User: How can an antibody grip a site where greasy helical side chains lie beside the polar backbone of a strand? The target is an HPr family phosphocarrier protein from Sphingomonadales.

Target: MQARTISRSPQNFWGKRSEAGKRSAWGSNRLSKVSAQVLIVNKRGLHARASAKFVGTVAAMQGANVQVTKDRHSAAGGSILGLMMLGAAKGDEITISVEGSDAETQLAELVALIDTGFGED

Starting Fv: VH: QVQLVQSGAEVKKPGSSVKVSCKASGYSFSDLMISWVRQAPGQGLEYLGIIVLPFDFRNYNEKFKGRVTITADKSTSTAYMELSSLRSEDTAVYYCARIDHDPETHDSSIDVWGQGTMVTVSS VL: DVVMTQSPLSLPVTLGQPASISCRSSQSVLINSEESALYWFQQRPGQSPRRLIYKASNRDSGVPDRFSGSGSGTDFTLKISRVEAEDVGVYYCMQSLYLPWTFGQGTKLEIK

Expert: It must suit both chemistries, since burying polar groups without partners is costly. Every structure and outcome here is a prediction, with no measurement behind it. Numbering is sequential along each chain; binder residues are marked heavy or light, and unmarked residues are the target's.

User: Heavy F55 rests on M84 and M85, heavy H101 meets M85, and light L97 grazes A76, G78 and S79. True or false: heavy F55I + heavy H101V + light L97T strengthens binding.

Expert: False; predicted binding weakens, so the starting design remains the parent. Heavy I55 keeps both methionines and light T97 brushes G78 and I80, but heavy V101 loses M85 and the antibody shifts. No single mutation can be blamed.

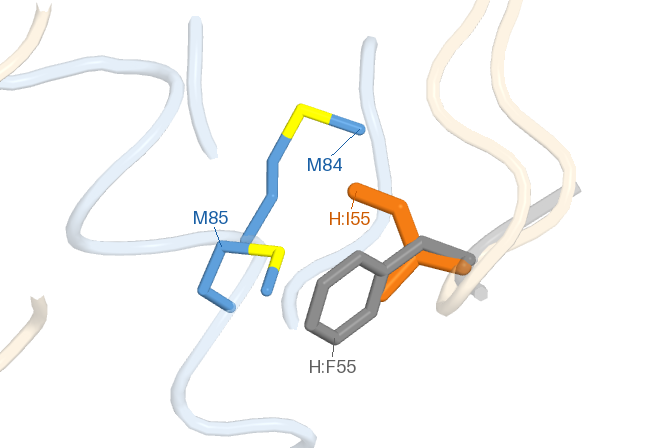
Heavy F55I near M84 and M85, with the old binder overlaid on the new pose (old side chain gray, new orange, target blue). Only one of the repeated predictions is pictured each time, with dashes for its possible hydrogen bonds; the description keeps to bonds found in a majority of the models.

User: Does heavy F55L alone, replacing that ring on M84 and M85, compromise recognition?

Expert: No, predicted recognition improves, and this becomes the parent. Leucine holds both methionines, while light L97 settles against G78 and S79. A smaller, more flexible hydrophobe may let the antibody seat better.

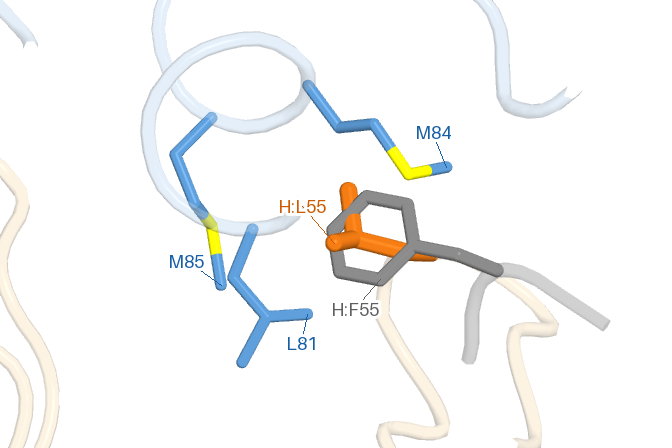
Heavy F55L beside L81, M84 and M85.

User: Light I31 has a backbone hydrogen bond to Q67, light L97 meets G78 and S79, and light L99 covers I80. How does light I31L + light L97Q + light L99D fare against the parent?

Expert: It fares far worse in prediction, with no reliable placement on the target. Putting a charge against nonpolar I80 is one plausible cause.

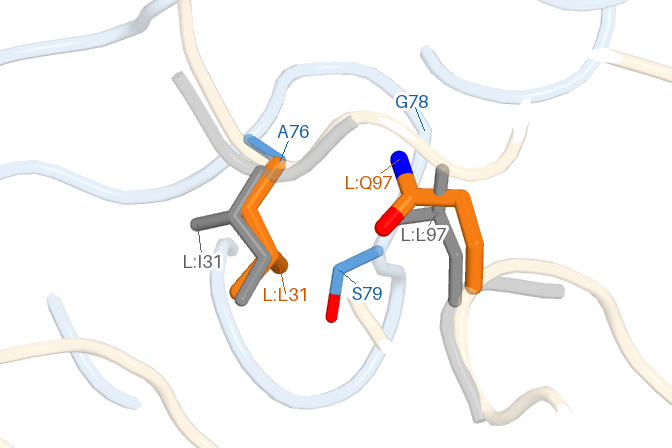
Light L97Q and light I31L overlaid on the parent's pose, with A76, G78 and S79.

User: Heavy L55 contacts both methionines, light N32 skims N65 and Q67, and light Y98 lies on G78. If built, would heavy L55F + light N32G + light Y98S beat the parent?

Expert: Probably not; it is expected to fall far short. Heavy F55 and light G32 keep their partners, but light S98 only grazes G78. The light I31 hydrogen bond and light L97 packing disappear, suggesting a loosened light chain grip.

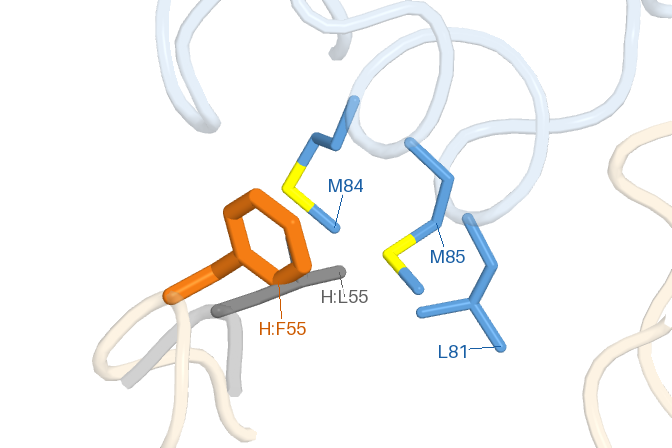
Heavy L55F beside L81, M84 and M85.

User: Heavy I50 touches L81, heavy T105 brushes S74 through A76, and light I31 bonds to Q67. Does heavy I50L + heavy T105I + light I31F retain, exceed or fall short of the parent's binding?

Expert: Predicted binding falls far short, and no trustworthy complex emerges. Extra bulk near the target's strands might interfere, but there are no contacts to confirm that.

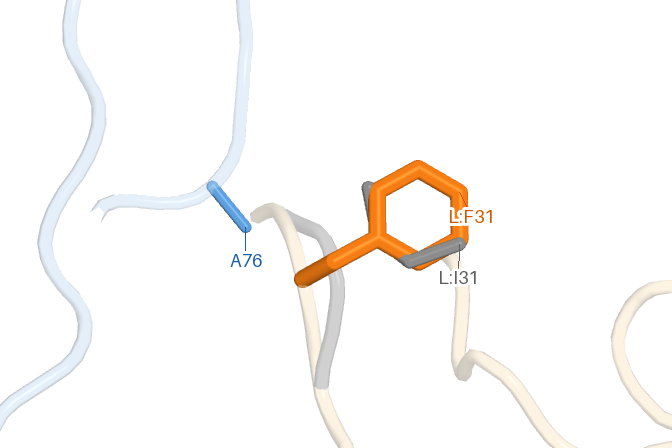
Light I31F overlaid on the parent's pose, near A76.

User: Heavy S108 just reaches L81. Is heavy S108V an improvement or a regression?

Expert: A predicted regression. Valine presses on L81 and the light chain gains contacts with A76 and V55, but heavy M33 loses M85. The larger side chain may nudge the antibody out of a better fit.

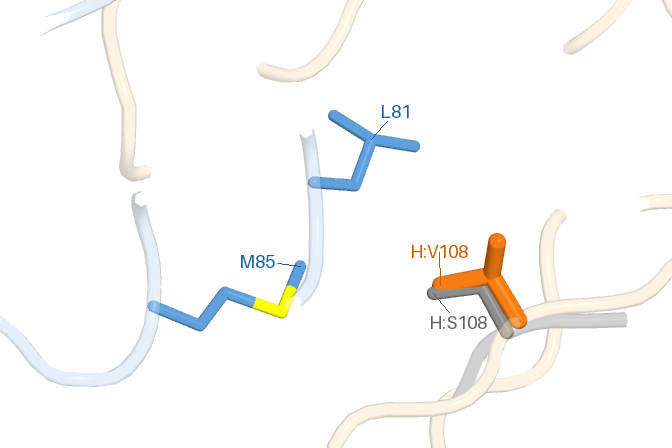
Heavy S108V beside L81 and M85.

User: Light S33 lightly touches N65 and E99. True or false: light S33Y strengthens binding.

Expert: False; computed binding is essentially unchanged, and the parent stays. Tyrosine spreads across K33, N65, Q67 and E99, but covering this polar surface may cost as much in lost hydration as it gains.

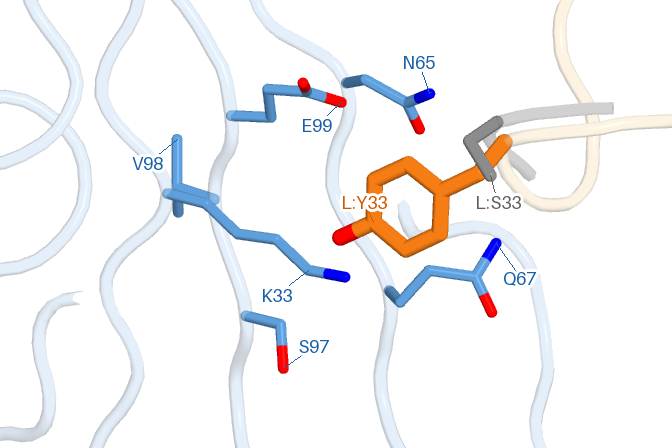
Light S33Y with K33, N65, Q67 and E99.

User: Heavy H101 sits against M85, and light Y98 against G78. Does heavy H101Q + light Y98K compromise recognition?

Expert: No, modelled recognition improves, and both mutations carry forward. Heavy Q101 keeps M85, while light K98 only skims G78. Some packing on A75, G78 and I80 goes, but heavy E104 gains a backbone-to-backbone hydrogen bond with S74, which may outweigh those losses.

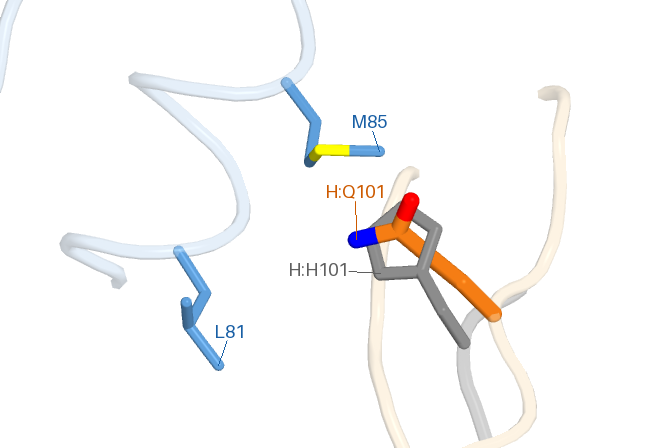
Heavy H101Q beside L81 and M85.

User: Heavy F57 nestles against A48, L81 and M84, and heavy E104 makes that S74 bond. How does heavy F57K + heavy E104Q fare?

Expert: Far worse, by prediction, with no dependable docking. Glutamine can still offer the same backbone, so replacing a ring with a charge among hydrophobes is the likelier problem.

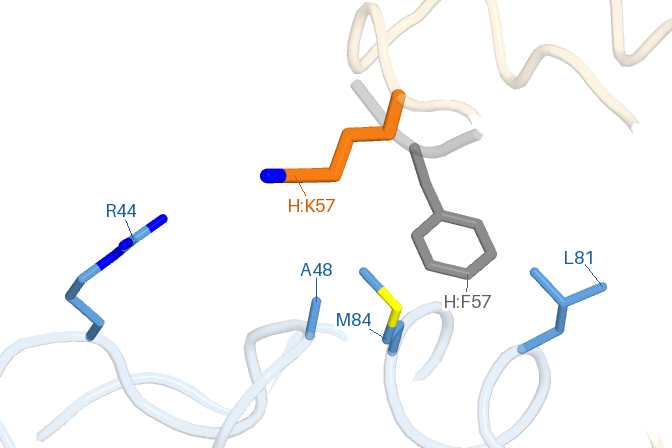
Heavy F57K overlaid on the parent's pose, with R44, A48, L81 and M84.

User: Heavy Q101 leans on M85. Would the reversion, heavy Q101H, beat the parent?

Expert: Probably not; they are predicted to be about even, so glutamine stays. Histidine also contacts M85. This suggests that light Y98K drove the earlier gain, though its own slight contact doesn't explain how.

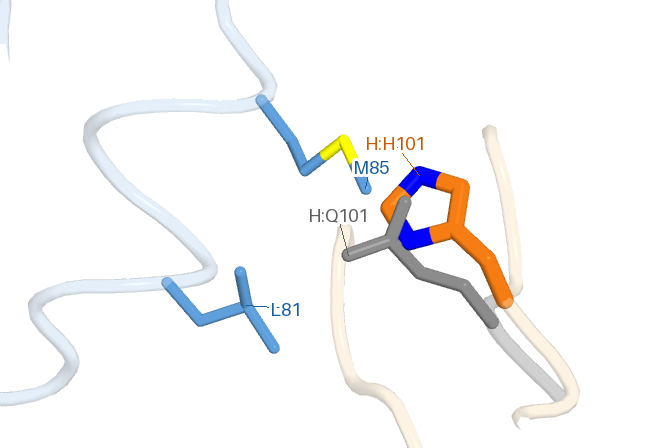
Heavy Q101H beside L81 and M85.

User: Heavy L55 covers M84 and M85, while light L97 now grazes A76, G78 and S79. Does heavy L55I + light L97E retain, exceed or fall short of the parent's binding?

Expert: Computed binding falls far short, leaving the placement uncertain. Isoleucine's branching may fit poorly, or glutamate may lack a partner for its charge.

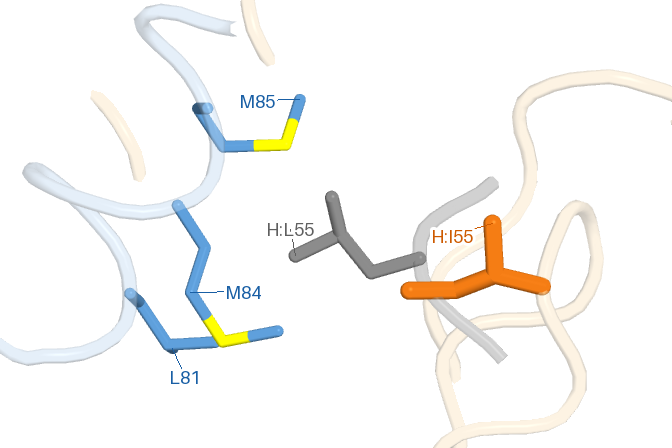
Heavy L55I overlaid on the parent's pose, with L81, M84 and M85.

User: Heavy F57S replaces the ring touching A48, L81 and M84. Improvement or regression?

Expert: A large predicted regression, without a credible bound arrangement. As the only mutation, it implicates this position directly: serine is probably too small and polar to cover the patch.

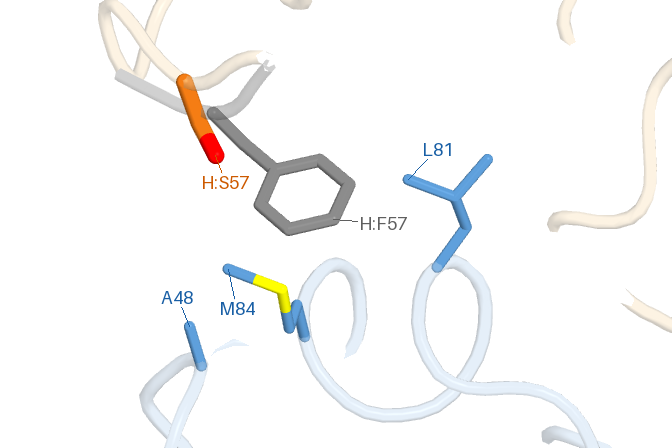
Heavy F57S overlaid on the parent's pose, with A48, L81 and M84.

User: Heavy P54 has no lasting contact, heavy F57 occupies that patch, and heavy H106 lies on G82, M85 and L86. True or false: heavy P54K + heavy F57Y + heavy H106Q strengthens binding.

Expert: True, predicted binding improves, making this variant the parent. Heavy K54 reaches M85, and heavy Y57 preserves the ring's contacts. Heavy Q106 keeps its predecessor's partners, adds A75 and hydrogen-bonds to the S74 backbone. Any of the three could contribute.

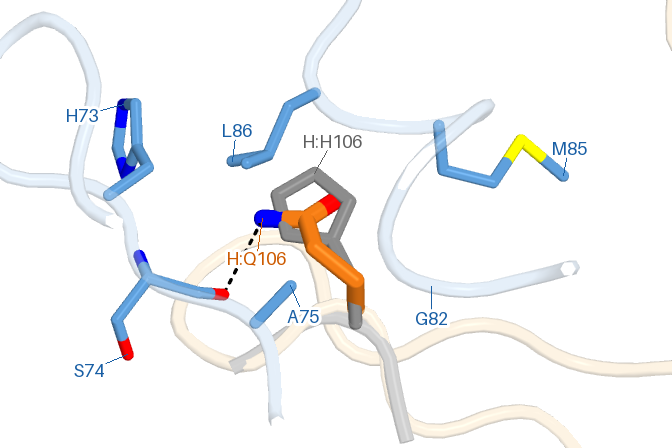
Heavy H106Q with H73, S74, A75, G82, M85 and L86.

User: Heavy L55 still meets both methionines, and heavy E104 pairs with S74. Does heavy L55F + heavy E104Y compromise recognition?

Expert: Yes, predicted recognition suffers. Those contacts persist and heavy Y104 adds H73, but heavy K54 loses M85 and heavy Q106 loses its hydrogen bond. Either new ring might displace its neighbors.

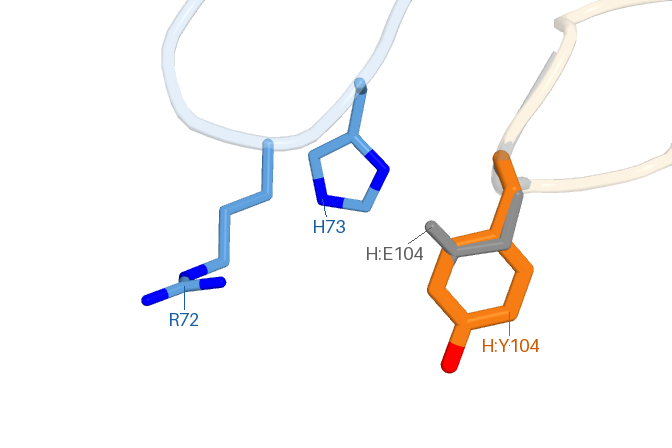
Heavy E104Y beside R72 and H73.

User: Which design comes out best, and what does this target want?

Expert: The best carries heavy P54K + heavy F55L + heavy F57Y + heavy H101Q + heavy H106Q + light Y98K. Its interface is confidently modelled, and its predicted binding far exceeds the starting design's.

Final Fv: VH: QVQLVQSGAEVKKPGSSVKVSCKASGYSFSDLMISWVRQAPGQGLEYLGIIVLKLDYRNYNEKFKGRVTITADKSTSTAYMELSSLRSEDTAVYYCARIDQDPETQDSSIDVWGQGTMVTVSS VL: DVVMTQSPLSLPVTLGQPASISCRSSQSVLINSEESALYWFQQRPGQSPRRLIYKASNRDSGVPDRFSGSGSGTDFTLKISRVEAEDVGVYYCMQSLKLPWTFGQGTKLEIK

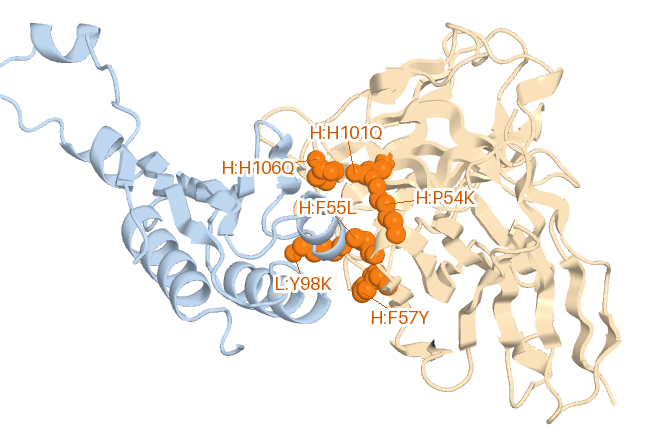
The final complex, with the target pale blue, the binder pale orange and mutated side chains as orange spheres.

The predictions favor close packing over the helical patch. In CDR-H2, that means leucine at heavy 55 on M84 and M85, and an aromatic ring at heavy 57 against A48, L81 and M84. Heavy M33, heavy K54 and glutamine or histidine at heavy 101 surround M85, while light L99 covers I80. Lysine appears preferable to tyrosine at light 98.

They also favor hydrogen bonds involving backbone. In CDR-H3, heavy P103 bonds to H73, and heavy E104 and heavy Q106 to S74. Light I31 bonds to Q67, and light L97 to S79.

They disfavor serine at heavy 57 and valine at heavy 108. Less certainly, because these came in combinations, they argue against isoleucine at heavy 55, lysine at heavy 57 and acidic residues at light 97 or light 99. Avoid bulk that adds contacts at the expense of the hold on M85 and S74.